Reading a nanobody interface with an HxlR-type protein, swap by swap

A histidine near the end of a helix is the landmark of this site, which lies on an HTH hxlR-type domain-containing protein from Enterobacterales. The binder is a nanobody of 119 residues. Every structure and change in binding described here is a prediction, not a measurement.

Target sequence: MRKSEESENPNYSISNDESSPQKLLFERLSNKWFLMLLSALHAEPKRFNQLLREHARLSQKMLSQTLKNLEEDGLVAREVNGNRMPVQVTYKITPFGINLIDIVSPLFKWSNENVGKVLENRRKYIKKYSSGE

Starting binder: QVQLQESGGGLVQAGGSLRLSCAASGFTDSSTPMGWYRQAPGKEREFVAWIYPDGDALYADSVKGRFTISRDNAKNTVYLQMNSLKPEDTAVYYCARSEPREGFLFIYWGQGTQVTVSS

Here is the predicted structure of the unmutated complex.
């Protein structure tokens, strides 16, 4: 996973397209695990191994990096319960993370409601260009 | 057919208290997280409080120590106890409930209940 923006000077103005702070955040938002894990933590606080078990195609390395990115961006917090043996670490969504989920949730709802139409449109497209060329 | 119905809003003097209720119906899953958002005139809707099925709660900084969220799983109802109310708490309060799908959340909204805090 690409490093976050934490090494950049806060007053630095990035004028070219490749390094803009907005583009760097958008690259994170385009990673499916970023929003999927944020959504999972909105639904329930979870431990690392719980998240790993729930997402069969997610590697341990990708989970670790994505959680770090979510924490760096202030969307997720780690809670360490040092009064238990073994020490328990739980990830929780923050109020800032809830605000982000609130913004993207309508898109997910649209996608869920329209995936059938999208798949049918894909089938028609393939049939049109396969049958008469 | 899911529904969220808020009640308990009204007019209250600064320093006073109100208790909001939100009854959920039509949800077939076991308990999911629920909570409250609010929208003041001319402002964007903002998070207030969120409660998980086990009772663990999360609050916006602006309401910590003054507001308490709770739930009654048998009644499918969530409550917001609002104490030490301030004029800036004046808003329409919306109940919300998440529905997880394939690792993403959809949020269902109630119709809102007006809370007005007079100085």
């Amino acid at each position: 996973m690409r490093k976050s923006e934490e090494s950049e000077n806060p007053n630095y103005s990035i004028s070219n397209d490749e390094s803009s702070p907005q583009k760097l955040l958008f690259e994170r938002l385009s990673n499916k695990w970023f929003l999927m894990l944020l959504s999972a933590l909105h639904a329930e606080p979870k431990r690392f191994n719980q998240l790993l078990r729930e997402h069969a195609r997610l590697s341990q390395k990708m989970l670790s990096q994505t959680l770090k990115n979510l924490e760096e961006d202030g969307l997720v917090a780690r809670e360490v319960n040092g009064n238990r043996m073994p020490v328990q670490v739980t990830y929780k969504i923050t109020p800032f993370g809830i605000n982000l989920i609130d913004i993207v949730s309508p898109l997910f709802k649209w996608s869920n409601e329209n995936v059938g139409k999208v798949l049918e449109n894909r089938r028609k497209y393939i049939k049109k260009y396969s049958s008469g060329e | 057919q899911v529904q969220l119905q808020e009640s308990g809003g009204g007019l209250v003097q600064a320093g006073g208290s109100l208790r909001l209720s939100c009854a959920a119906s039509g949800f077939t899953d076991s308990s999911t997280p629920m909570g409250w958002y609010r929208q003041a005139p001319g402002k964007e809707r903002e998070f207030v409080a969120w409660i998980y099925p086990d009772g663990d709660a999360l609050y916006a900084d602006s309401v910590k120590g003054r507001f308490t969220i709770s739930r009654d799983n048998a009644k499918n109802t969530v409550y917001l106890q609002m104490n030490s109310l301030k004029p800036e708490d004046t808003a329409v309060y919306y109940c919300a409930r998440s529905e997880p799908r394939e690792g993403f959340l959809f949020i269902y909204w109630g119709q809102g209940t007006q809370v007005t805090v007079s100085s």

Numbering runs sequentially along each chain, not by an antibody scheme. Residues belong to the binder unless marked as the target's. Each design is made from, and compared with, the best so far, called the incumbent.

Is Y52I+F104W likely to make the binder stickier? No, it is predicted to be far less sticky. In the incumbent, Y52 in CDR2 hydrogen-bonds to the backbone of target H42 and rests against target A43, E44 and P45, while F104 in CDR3 meets target F108. The new design cannot be placed reliably on the target, and neither swap can be blamed alone.

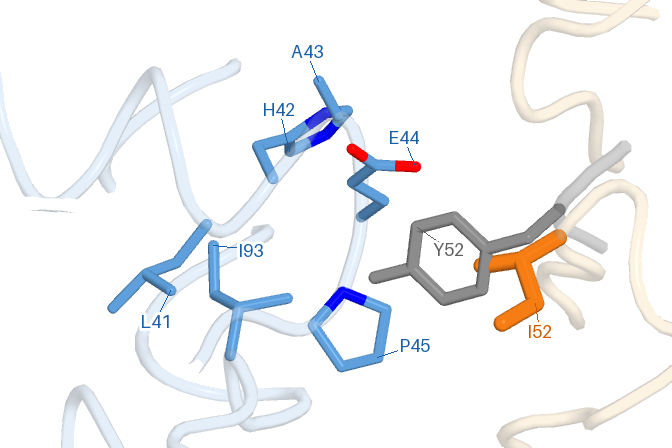
Y52I beside target H42, A43, E44 and P45, with the old side chain grey, the new one orange and target residues blue. Dashes in these pictures mark polar contacts in a single prediction; the description keeps to bonds found in a majority of the models.

Suppose G103H+Y108F is swapped in: is that an upgrade? No, the prediction is more of a wash. Neither CDR3 position has a steady contact beforehand. Afterwards H103 only grazes target M36, and the binder's F108 still has no partner.

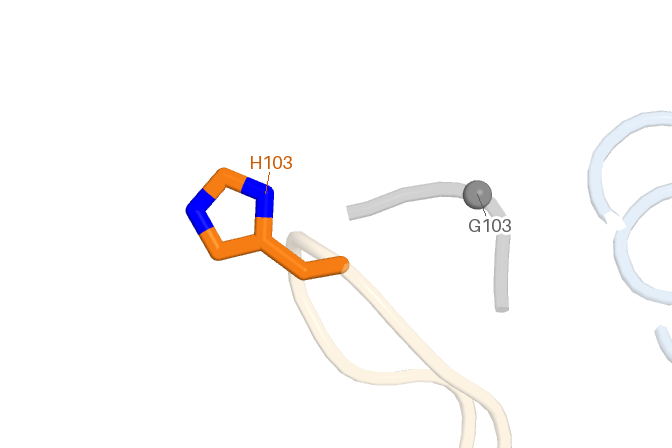
G103H, with the old binder laid onto the new pose and no target residue near enough to draw.

If Y52N is the only difference from the incumbent, does binding stay the same? No, predicted binding falls steeply, and no dependable pose emerges. Asparagine can form hydrogen bonds, but it probably lacks the reach to find the backbone of target H42, and it has no ring to cover the neighbouring residues.

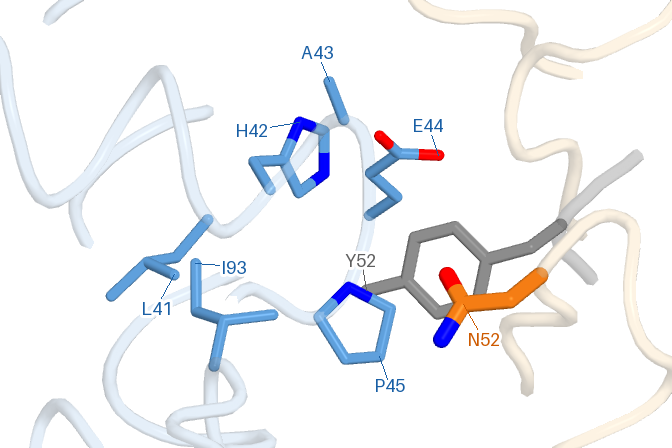
Y52N with target L41 through P45 and I93.

Is I107Y a favourable change? Yes, it is predicted to be favourable, and this design becomes the incumbent. I107 in CDR3 touches only target S105. Tyrosine keeps that contact, leans on target H42, and hydrogen-bonds to target H42 and D102. A longer side chain with a polar tip seems well suited to bridging these two helices.

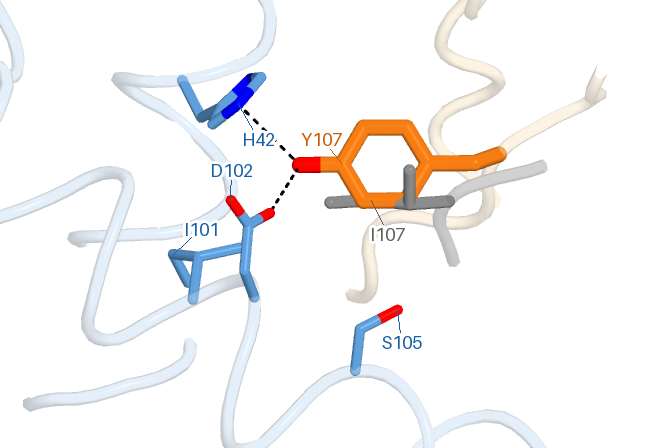
I107Y among target H42, I101, D102 and S105.

Does F106K favour binding or disfavour it? Neither, the prediction suggests, so F106 stays. Its ring, in CDR3, lies against target F108, K109 and N112, whereas lysine finds no lasting contact. Elsewhere Y52 picks up target E44. The lost packing may contribute less than its extent suggests.

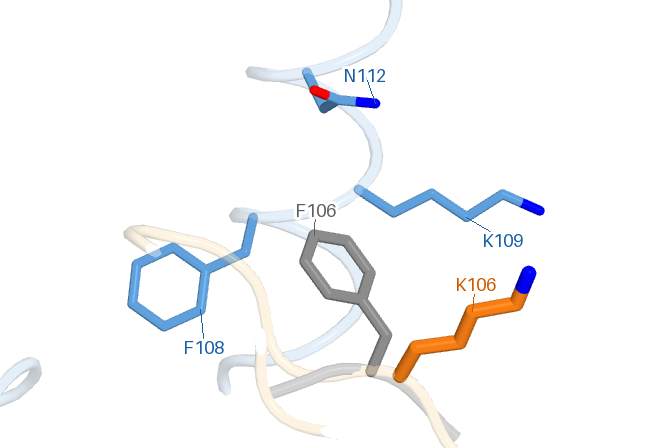
F106K beside target F108, K109 and N112.

Would Y52H+G103L help or hurt the interaction? It is predicted to hurt badly, leaving no trustworthy pose. In the incumbent, Y52 bonds to the backbone of target H42 and touches target P45, while G103 only brushes target M36 and S39. Given the Y52N result, losing tyrosine is the likelier cause, though the swaps are not separated.

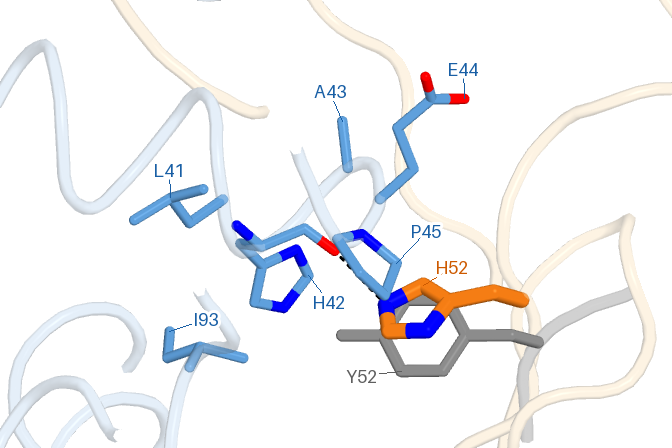
Y52H with target L41 through P45 and I93.

Is L58W+Y59R+R101N likely to make the binder stickier? No, it is expected to be much less sticky. In CDR2, L58 sits against target I93 and P95, and Y59 skims target P95; R101 in CDR3 just reaches target N112. Tryptophan might crowd the leucine's space, but without a reliable new pose the contacts cannot identify the cause.

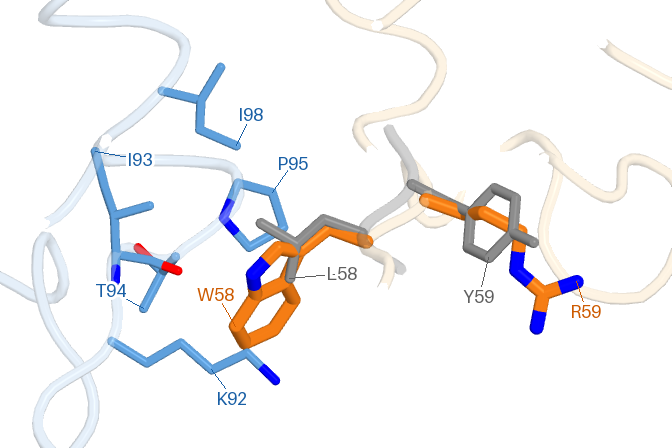
L58W+Y59R near target K92 through P95 and I98.

Suppose Y52H+L58V+L105W goes in: is that an upgrade? No, it is a large predicted downgrade, with no convincing placement on the target. Three contacting residues change together: Y52 at target H42 and P45, L58 at target I93 and P95, and CDR3's L105 at target H42 and A43. Losing Y52 could be enough, so this says little about the other two.

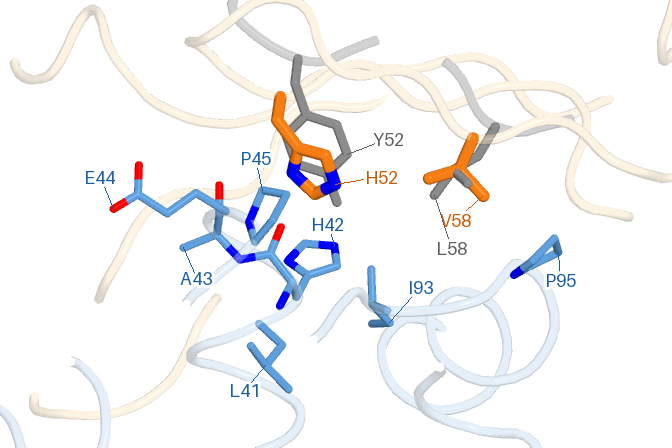
Y52H+L58V near target H42, P45, I93 and P95.

If D56W+E102D is all that changes, does binding stay the same? No, predicted binding increases, and both swaps join I107Y in the incumbent. D56 in CDR2 forms a salt bridge with target K92. Tryptophan trades that for packing against target P45 and K92, and Y52 gains packing against target H42. A broad ring plausibly suits proline and the hydrocarbon stem of lysine. Binder position 102 in CDR3 has no steady contact either way, so W56 is the likelier contributor, though it is not isolated here.

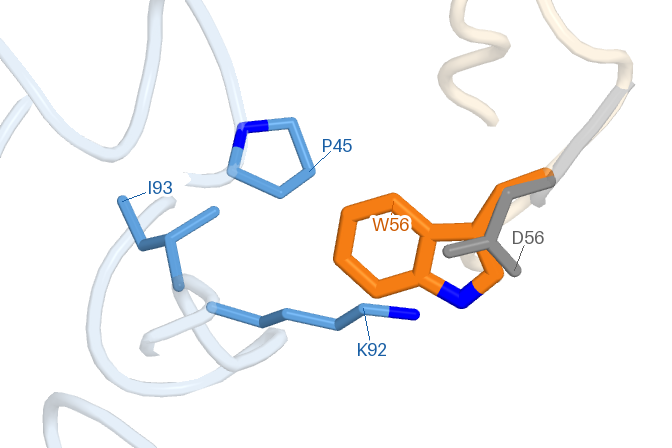
D56W beside target P45, K92 and I93.

Is W56Q a favourable change? No, it is computed to be unfavourable. Glutamine hydrogen-bonds to target K92 but gives up the ring's packing against target P45 and K92, and L58 loses a contact with target I98. Covering this patch appears to be worth more than a polar bond to the lysine.

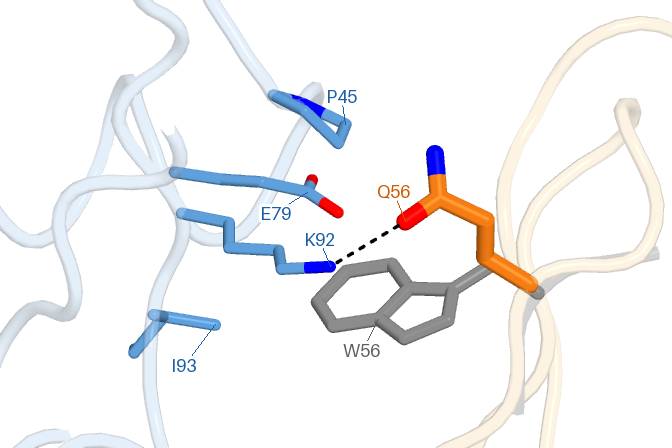
W56Q with target P45, E79, K92 and I93.

Does W56S+G103S favour binding or disfavour it? It disfavours binding, as modelled. S56 scarcely reaches target K92, and L58 again loses target I98. S103 brushes target M36 and S39 as glycine does, adding a faint touch on target H55. The loss fits the removal of the tryptophan ring, as in W56Q.

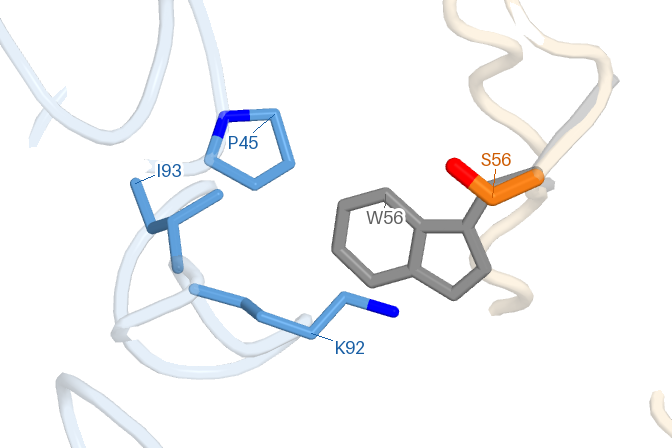
W56S beside target P45, K92 and I93.

Would G103V help or hurt? Neither, really, in the prediction, so glycine stays. Valine turns glancing contacts into packing against target M36 and a backbone hydrogen bond to target S39. However, P100 loses target A43 and Y107 loses target S105, so gains and losses may cancel.

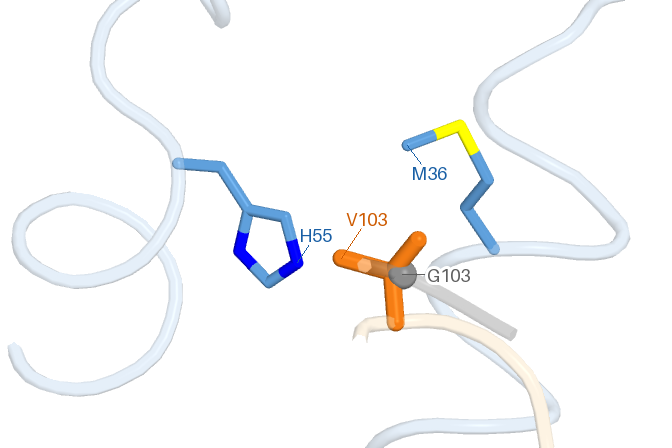
G103V with target M36 and H55.

Is S98P likely to make the binder stickier? No, predicted binding is about unchanged, and serine stays. Proline drops a light touch on target H42, and other CDR3 contacts shift. F104 leaves target F108 for target A43 and a backbone bond to target H42, while L105 takes over target F108. W50 loses target H42, and P100 loses target A43. The loop seems to have more than one comparable arrangement.

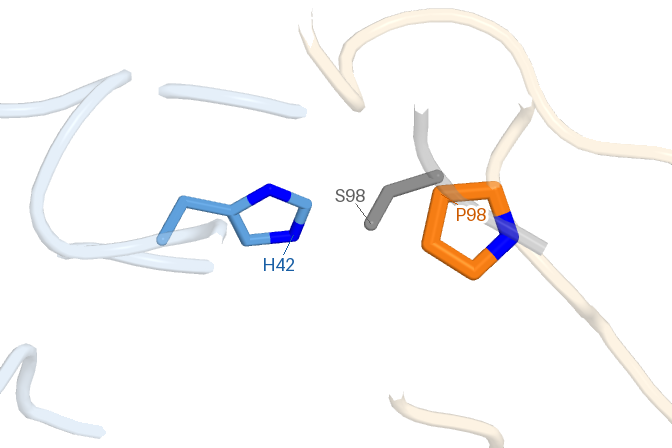
S98P beside target H42.

Suppose G103F is swapped in: is that an upgrade? No, it is computed to be a wash and is not kept. Phenylalanine settles against target M36 and H55, where glycine only skims target M36 and S39. The contacts do not explain why the extra packing earns nothing.

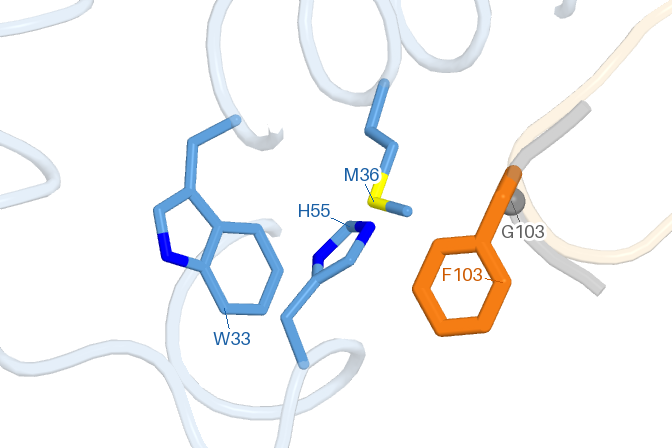
G103F with target W33, M36 and H55.

If Y107P is the only difference, does binding stay the same? No, predicted binding decreases. Proline keeps neither the hydrogen bonds to target H42 and D102 nor the packing against target H42 and S105. Y52 gains target A43, but P100 loses it, and W50 loses target H42. This supports the idea that tyrosine's bridge between the helices matters.

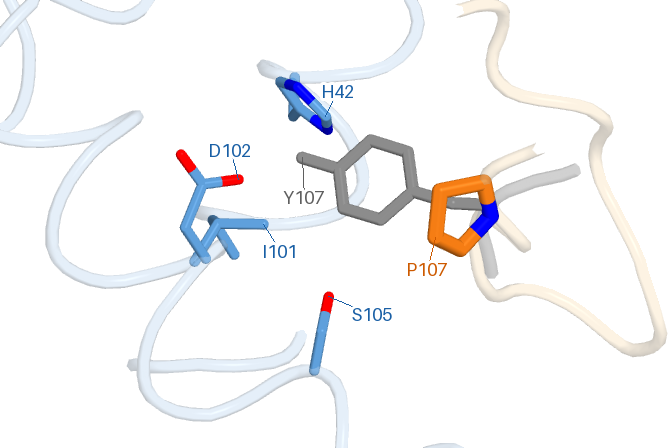
Y107P among target H42, I101, D102 and S105.

Is D29F+P100L+L105A a favourable change? Yes, it is predicted to be favourable, and all three swaps enter the incumbent. In CDR3, L100 keeps proline's contact with target A43 and adds target S39. A105 gives up leucine's packing against target H42 and A43 and makes backbone hydrogen bonds to target S39 and S105. S98 now bonds to target H42, and F104 reaches target L35 and M36. Position 29 in CDR1 has no steady contact before or after. CDR3 may be seating more closely, but no single swap can take the credit.

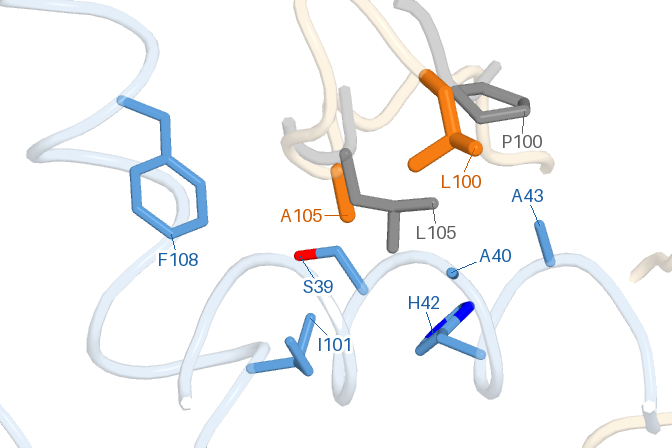
L105A+P100L near target S39, H42, A43, I101 and F108.

The best design overall carries D29F+D56W+P100L+E102D+L105A+I107Y. Its predicted binding is far better than that of the starting binder, and its interface is modelled with moderate confidence.

Final binder: QVQLQESGGGLVQAGGSLRLSCAASGFTFSSTPMGWYRQAPGKEREFVAWIYPDGWALYADSVKGRFTISRDNAKNTVYLQMNSLKPEDTAVYYCARSELRDGFAFYYWGQGTQVTVSS

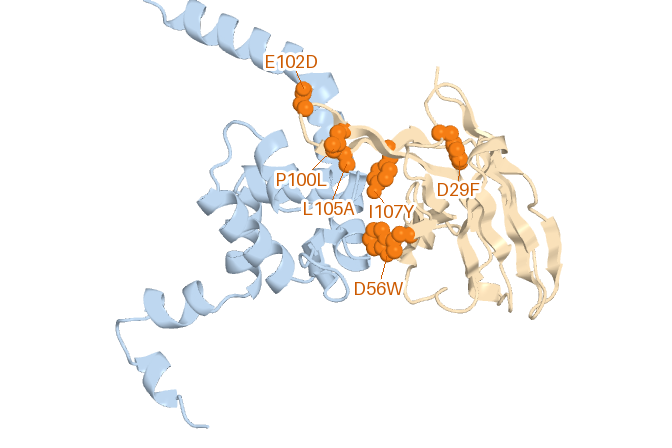
The whole final complex, with the target pale blue, the binder pale orange and side chains that differ from the start as orange spheres.

For this target, the predictions favour three aromatic side chains: tyrosine at 52 to reach the backbone of target H42, tyrosine at 107 to link target H42 and D102, and tryptophan at 56 to cover target P45 and K92. They also favour leucine at 100 with a small alanine at 105 near target S39, although these are tested only together and with D29F. Around this core, F47, W50 and L58 cover the nonpolar patch at target P95 and I98, Y37 bonds to target D102, and F104 meets target L35, M36 and F108; none of these is tested alone.

The predictions argue against replacing Y52, putting smaller polar residues at 56 or proline at 107, and combining L58W+Y59R+R101N. Extra bulk at 103, proline at 98 and lysine at 106 bring no expected gain.